The target is an RNA-binding S4 domain-containing protein from a candidate division TA06 bacterium.

Target sequence: MRLDLFLKTSRLIRKRTFAKKVCDAGLVKVDGQNARPAKEIREGQTISIQTPTRLLEVKVVRIPKGNVSKNDAVSLYQIIKDEYQE

Starting minibinder: SSLSDRYVNMLVMLMRMIAAASSPARRRRLKRMFNQTLRLQRRAVVAEDAAAGIEDEDEEGIDRALLHNQ

The two are predicted to dock like this:
Amino acid sequence: MRLDLFLKTSRLIRKRTFAKKVCDAGLVKVDGQNARPAKEIREGQTISIQTPTRLLEVKVVRIPKGNVSKNDAVSLYQIIKDEYQE
Amino acid sequence: SSLSDRYVNMLVMLMRMIAAASSPARRRRLKRMFNQTLRLQRRAVVAEDAAAGIEDEDEEGIDRALLHNQ
Repeated sequence: MRLDLFLKTSRLIRKRTFAKKVCDAGLVKVDGQNARPAKEIREGQTISIQTPTRLLEVKVVRIPKGNVSKNDAVSLYQIIKDEYQE
Repeated sequence: SSLSDRYVNMLVMLMRMIAAASSPARRRRLKRMFNQTLRLQRRAVVAEDAAAGIEDEDEEGIDRALLHNQ
């Protein structure tokens, strides 16, 4: 599954166009490396999302085959780190 | 483009401006603008989805990676 689609499907970044722009801005890393929107995401990889006010790191638990509900979306990942930067 | 897409463009620009800011006071001001713009983008997405007849179970958490916990 593409990184931008996973971010949307997991509701980490709801709009796919925004996910693409955040990746293109260099704010998303996969396994410690900057990742393009098109990067294929696999179970066990770590996605980090660095915004001006927050660092969120998640481990990919499951790759869905399609859209998932709000309640099921949180099951796709496990939060490893969630730090606020004031 | 939609209103929510226009806010996305503003958010990207603000991220770049914050990264380039040389003073703590300017960075703090730009971060406040970023958070305000993010809230507006969230509202625009909800309104646009409602106008299109799309129901969404998560009205408040449109970008779980970008919003502060409440």

Every structure and every effect on binding that follows is a computer prediction, not a measurement.

We begin with two changes in the binder's loop, I62V and R64Y. Ile62 rests against the target's Arg14, while Arg64 makes backbone hydrogen bonds to the target's Arg11, Leu12 and Arg54. Where both changes are made, predicted affinity slips. The variant cannot be placed reliably on the target, so we can neither read its contacts nor blame either change alone.

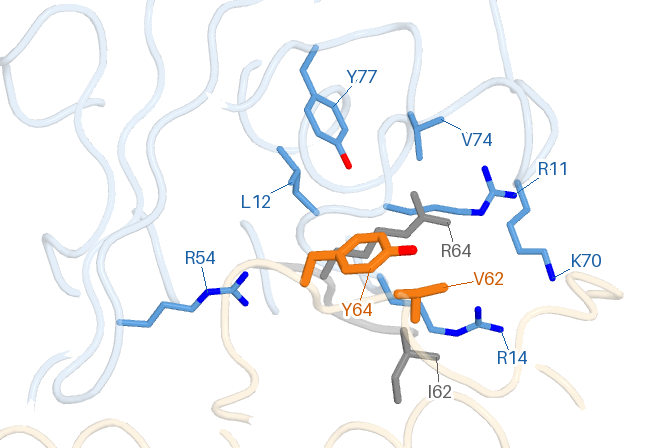
R64Y and I62V near the target's Arg11, Leu12, Arg14 and Arg54, with old side chains gray, new ones orange and target residues blue. Throughout, dashed lines are the polar contacts of just the one model drawn; the text follows the consensus of the predictions, so the two can differ.

Next comes Q41T, in the binder's second helix, where glutamine only grazes the target's Lys15. The computed verdict is strongly beneficial, and this becomes the working design. Threonine has no lasting contact of its own, but the binder's first helix gains packing on the target's Phe18, Ala25 and Thr51, while some other contacts lapse. Perhaps the shorter side chain lets the helices settle differently.

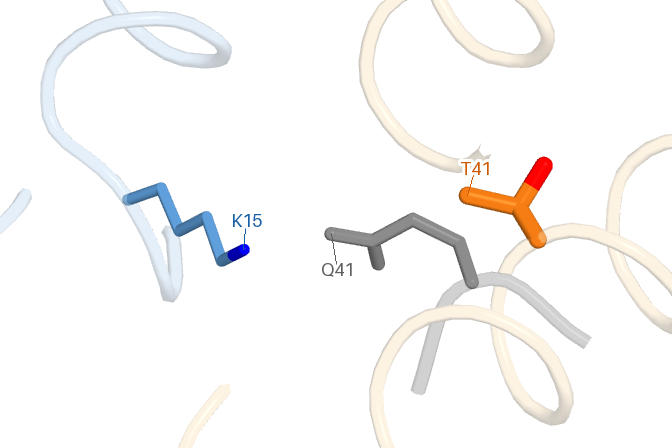
Q41T beside the target's Lys15.

Now we take I62V alone, with the binder's Ile62 currently leaning on the target's Arg11. With valine in place, the binder appears to match the working design, which we keep. Valine reaches the target's Arg11, Arg14 and Lys70, suggesting that isoleucine's extra carbon is dispensable.

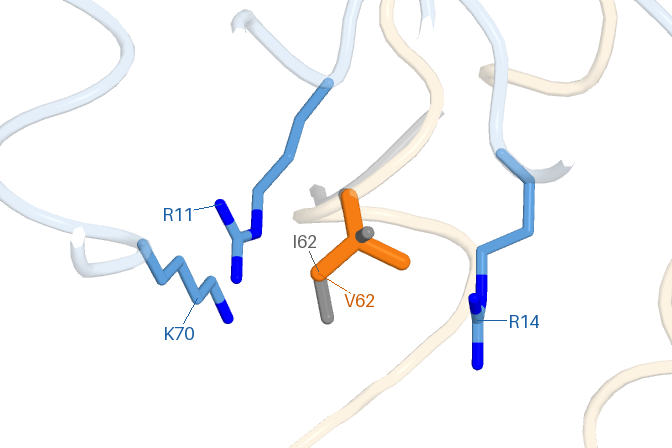
I62V with the target's Arg11, Arg14 and Lys70.

I62Y replaces that same isoleucine, still against the target's Arg11, with an aromatic ring. The modelled interface becomes neither stronger nor weaker, and isoleucine stays. Tyrosine merely brushes the target's Arg11 and Arg14, so its bulk seems to find little use.

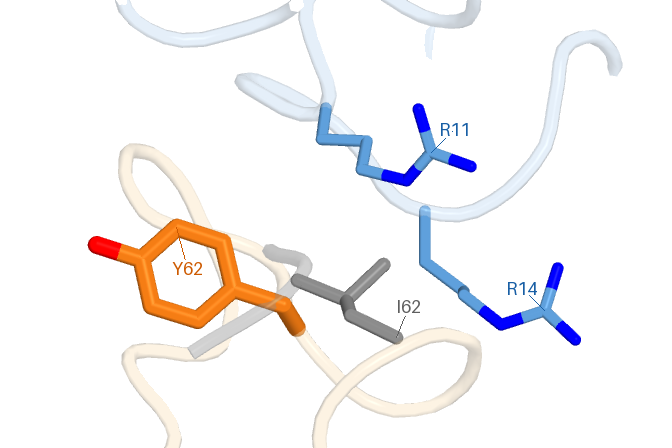
I62Y with the target's Arg11 and Arg14.

In the second helix, D49G removes an aspartate that forms a salt bridge with the target's Arg14. Compared with the working design, it is predicted to reduce affinity sharply. Glycine holds no contact, and packing on the target's Phe18 and Ala25 is lost elsewhere. The missing negative charge is a likely cause, though glycine may also loosen the helix.

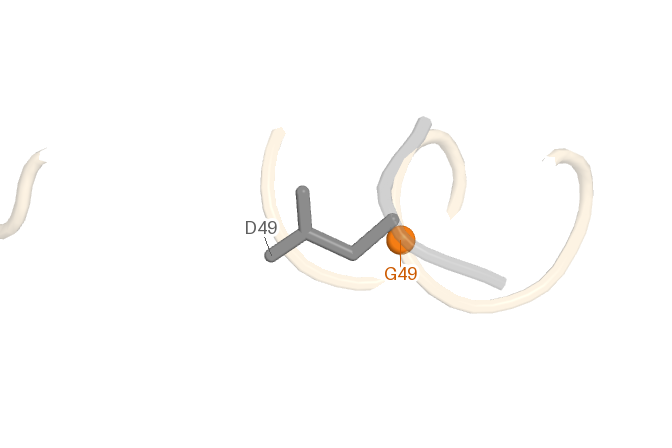
D49G, with the old binder laid onto the new pose and no target residue close enough to draw.

We move to the first helix for S4L, where serine lies against the target's Phe18. For this variant, binding probably improves, and we carry it forward. Leucine packs on the target's Lys21 and the pose shifts: the binder's Asp5 pairs with that lysine, and its Val8 leaves the target's Phe18 for Asp24 and Ala25. The benefit may come from this repositioning more than from leucine itself.

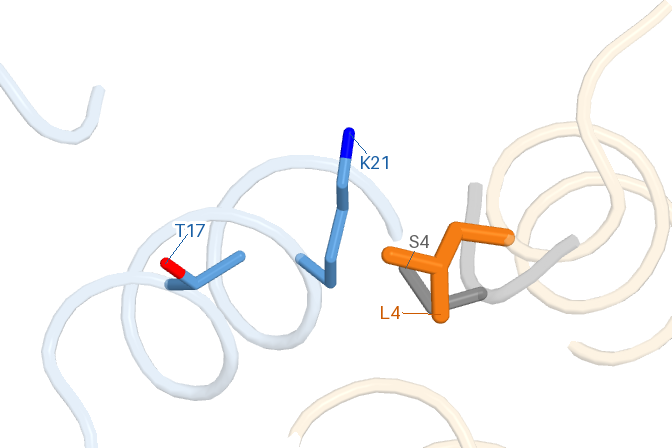
S4L near the target's Thr17 and Lys21, with the old binder laid onto the new pose.

This round combines D5N with I62V. The binder's Asp5 has that salt bridge to the target's Lys21, and Ile62 now only skims the target's Arg11 and Arg14. Predicted affinity climbs, and both changes join the working design. Asn5 hardly reaches the lysine, but the backbones of the binder's Val62 and Ala65 gain hydrogen bonds to the target's Arg14 and Arg54, respectively. A better-seated loop could explain it, although I62V alone made no difference in an earlier design, and neither change can claim the credit.

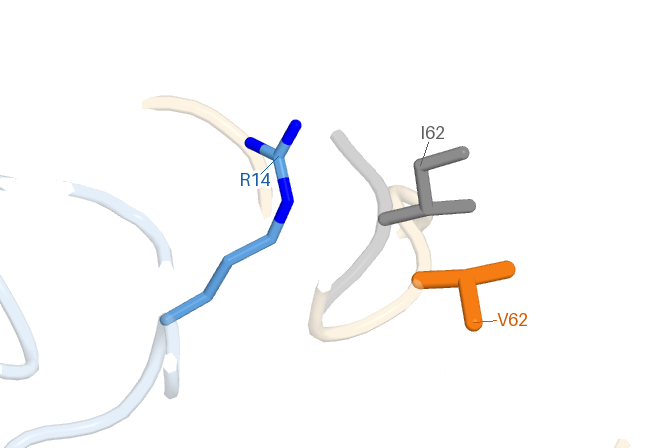
I62V beside the target's Arg14.

D63S alters a loop aspartate that packs on the target's Ile13 and hydrogen-bonds to the backbone of its Arg14. The computed verdict is severely detrimental. Serine bonds to the backbone of the target's Leu12 instead, and the binder's Asp49 and Asp58 lose their salt bridges to the target's Lys15 and Arg14. Aspartate probably anchors the loop in a way that the shorter, neutral serine cannot.

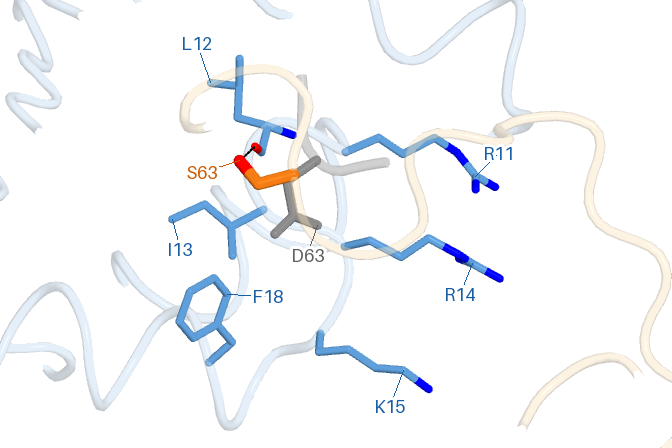
D63S along the target's Arg11 to Lys15, with Phe18.

E57I changes a loop glutamate that has no consistent target contact. With isoleucine there, the binder is predicted to fall far short of the working design, and no dependable pose emerges. Contacts don't explain this, though glutamate may support the loop's shape or its attraction to a positively charged surface.

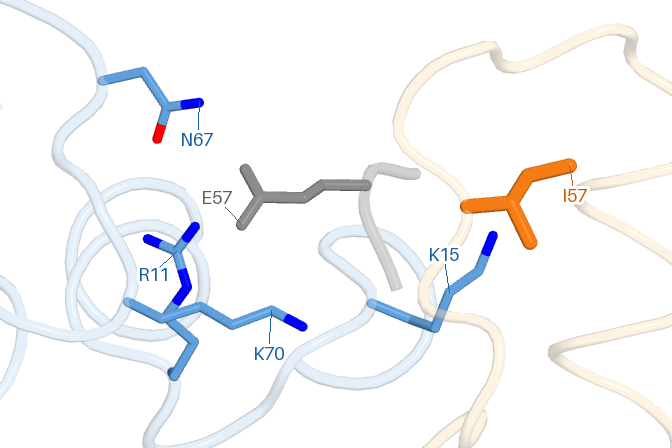
E57I laid onto the earlier design's pose, near the target's Arg11, Lys15, Asn67 and Lys70.

V62D puts a charge where the binder's valine hydrogen-bonds through its backbone to the target's Arg14. The interface is expected to stay about as strong, so we keep valine. Aspartate makes only glancing contact with that arginine, and position 62 again looks tolerant of very different side chains.

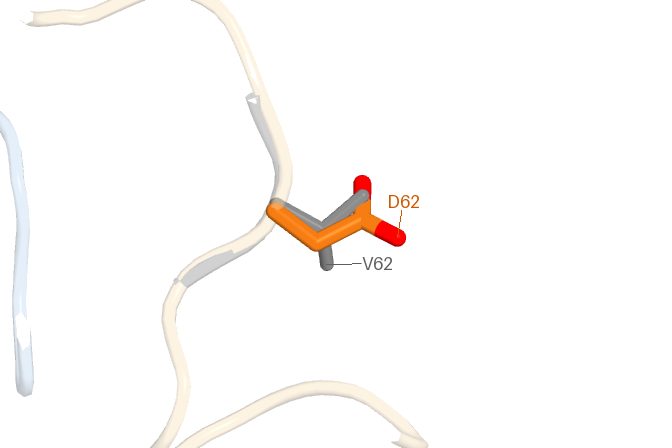
V62D, with no target residue close enough to draw.

We then pair R42E with D63I. Arg42, in the second helix, lies on the target's Phe18, and Asp63 holds the target's Ile13 and Arg14. Together the changes are predicted to reduce affinity. Glu42 still packs on the phenylalanine, but Ile63 disengages, and neighboring loop residues lose bonds to the target's Arg11 and Arg14. Isoleucine's side chain cannot accept a hydrogen bond, which fits an anchoring role for aspartate, though the charge reversal at 42 may contribute.

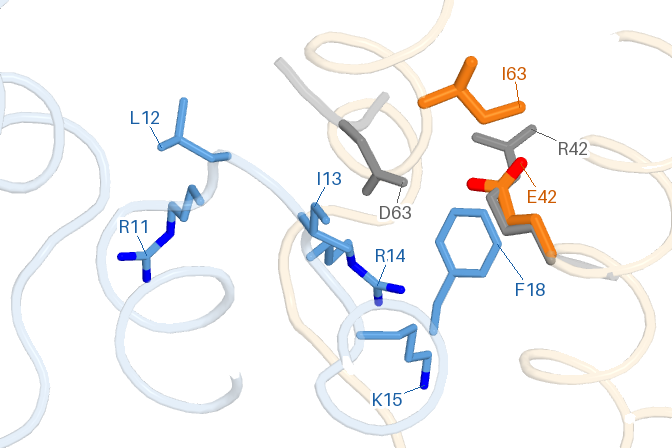
D63I and R42E with the target's Arg11 to Lys15 and Phe18.

D49Y returns to the binder's Asp49, now salt-bridged to the target's Lys15 and hydrogen-bonded to its Thr17. Binding probably deteriorates a great deal. Tyrosine packs on the target's Arg14 without replacing those polar bonds, and the binder's Val8 moves back to the target's Phe18. Since glycine also fared badly, the carboxylate is probably what counts.

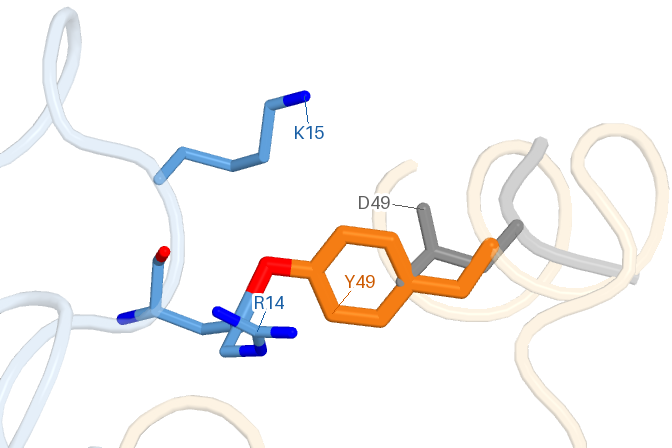
D49Y near the target's Arg14 and Lys15, with the old binder laid onto the new pose.

N5V replaces a first-helix asparagine that scarcely meets the target's Lys21. Predicted affinity is preserved, and asparagine stays. Valine makes no lasting contact, so there was apparently little to lose here.

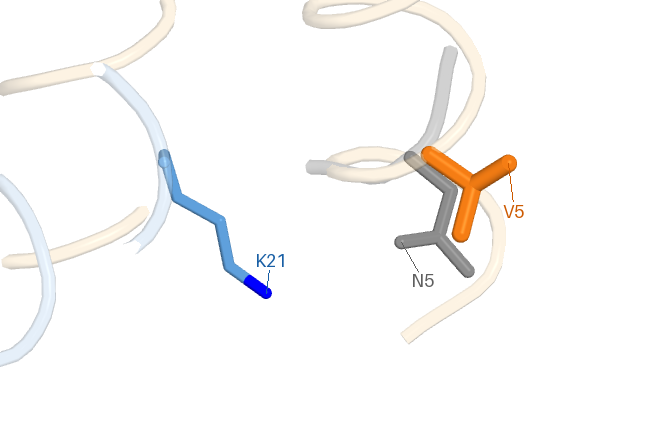
N5V beside the target's Lys21.

K31R and I54M come together. Lys31, in the second helix, packs on the target's Pro52, Thr53 and Glu86 and bonds to the Glu86 backbone, while the loop's Ile54 has no regular partner. The computed verdict is heavily detrimental. Arginine keeps lysine's contacts, methionine just grazes the target's Lys15, and the binder's Val62 loses its hydrogen bond to the target's Arg14. The loop may be disturbed, but these small differences explain the drop poorly and single out neither change.

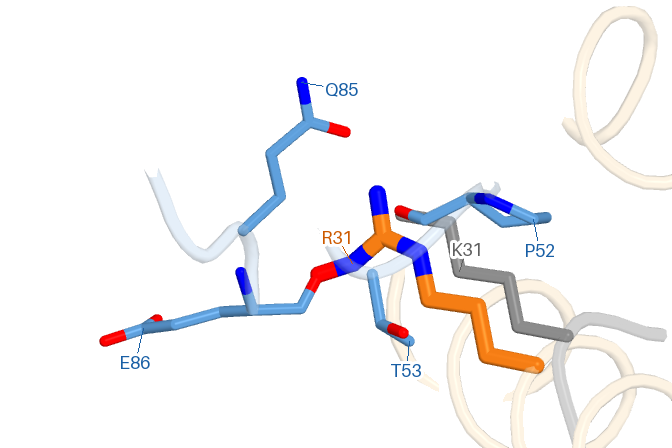
K31R with the target's Pro52, Thr53, Gln85 and Glu86.

Another round pairs L4S with E60R. The binder's Leu4 rests on the target's Lys21, and the loop's Glu60 has no stable contact. With both in place, the binder is predicted to outbind the working design, and replaces it. Ser4 only brushes the lysine and Arg60 finds no steady partner. Elsewhere, the binder's Asn5 and Val45 engage the target's Lys21, and its Asn35 hydrogen-bonds to the target's Thr53. The gain seems indirect and cannot be assigned to either change, but leucine is evidently not essential in this setting.

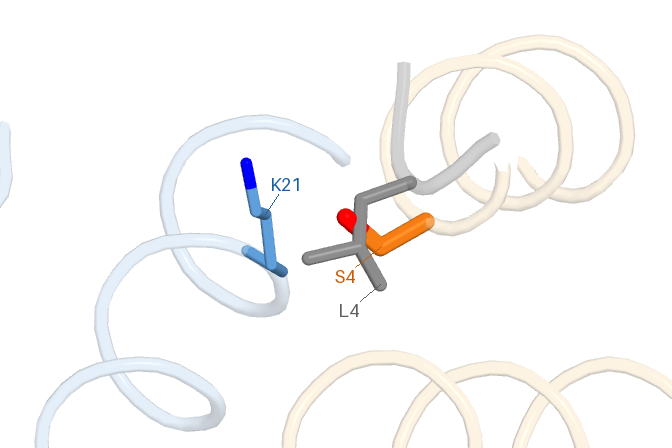
L4S beside the target's Lys21.

H68F, near the binder's C-terminus, replaces a histidine that packs on the target's Tyr84. The modelled interface becomes much weaker. Phenylalanine goes to the target's Phe18 instead, the pose shifts, and the binder's Val8 leaves the target's Asp24 and Ala25. The more hydrophobic ring may be drawing the tail toward a patch the helices already use.

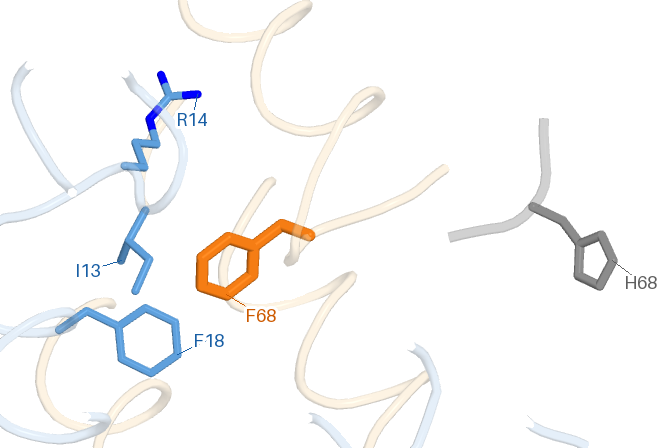
H68F near the target's Ile13, Arg14 and Phe18, with the old binder laid onto the new pose.

E59Q neutralizes a loop glutamate that forms a salt bridge with the target's Lys15. It is predicted to reduce affinity greatly. Residue 59 now bonds through its backbone to the target's Arg14, and the pose shifts, again taking the binder's Val8 off the target's Asp24 and Ala25. Glutamine is nearly the same size as glutamate, so the lost charge is the likely cause.

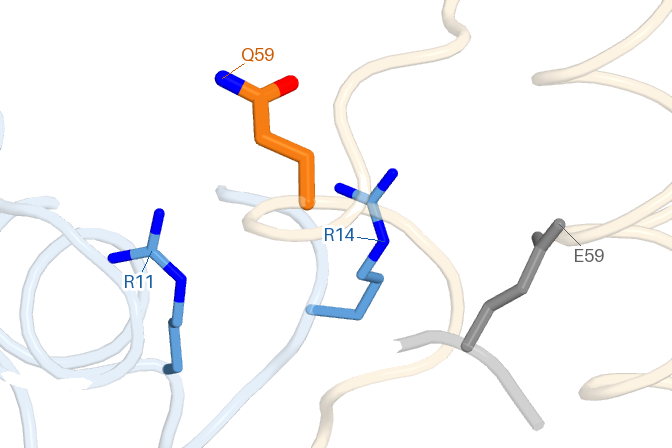
E59Q near the target's Arg11 and Arg14, with the old binder laid onto the new pose.

The best design overall carries D5N, Q41T, E60R and I62V, with serine restored at position 4. It is predicted to bind far better than the starting design, with a confidently modelled interface.

Final sequence: SSLSNRYVNMLVMLMRMIAAASSPARRRRLKRMFNQTLRLTRRAVVAEDAAAGIEDEDERGVDRALLHNQ

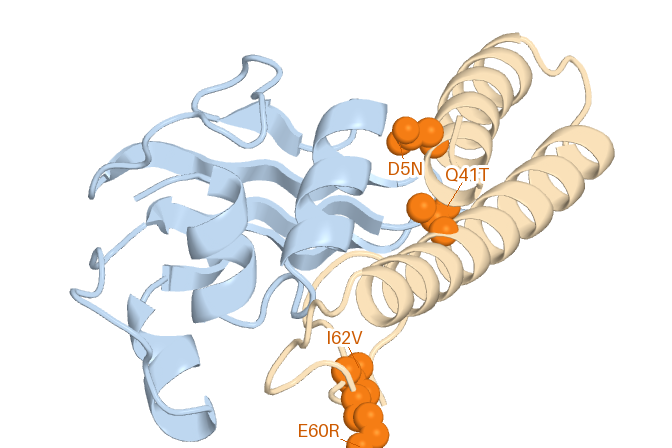
The final complex, target pale blue and binder pale orange, with side chains that differ from the start as orange spheres.

So what does this target want? The predictions favor acidic side chains facing its basic stretch from Arg11 to Lys15, particularly the binder's Asp49, Glu59 and Asp63. They also favor keeping Glu57, for less clear reasons, and His68 against the target's Tyr84. The binder's Arg64 and Ala65 pair with that stretch through their backbones.

The models also favor hydrophobic cover for the target's Phe18, Ala25, Leu27 and Pro52, supplied by the binder's Val8, Leu11, Val12, Met15, Phe34, Leu38, Val45 and Leu66, though none of these was varied. Threonine is preferred to glutamine at binder position 41, where it ends up on the target's Phe18, while positions 5 and 62 leave room for choice. What the predictions warn against is stripping the key carboxylates, or putting a more hydrophobic residue at 57 or 68.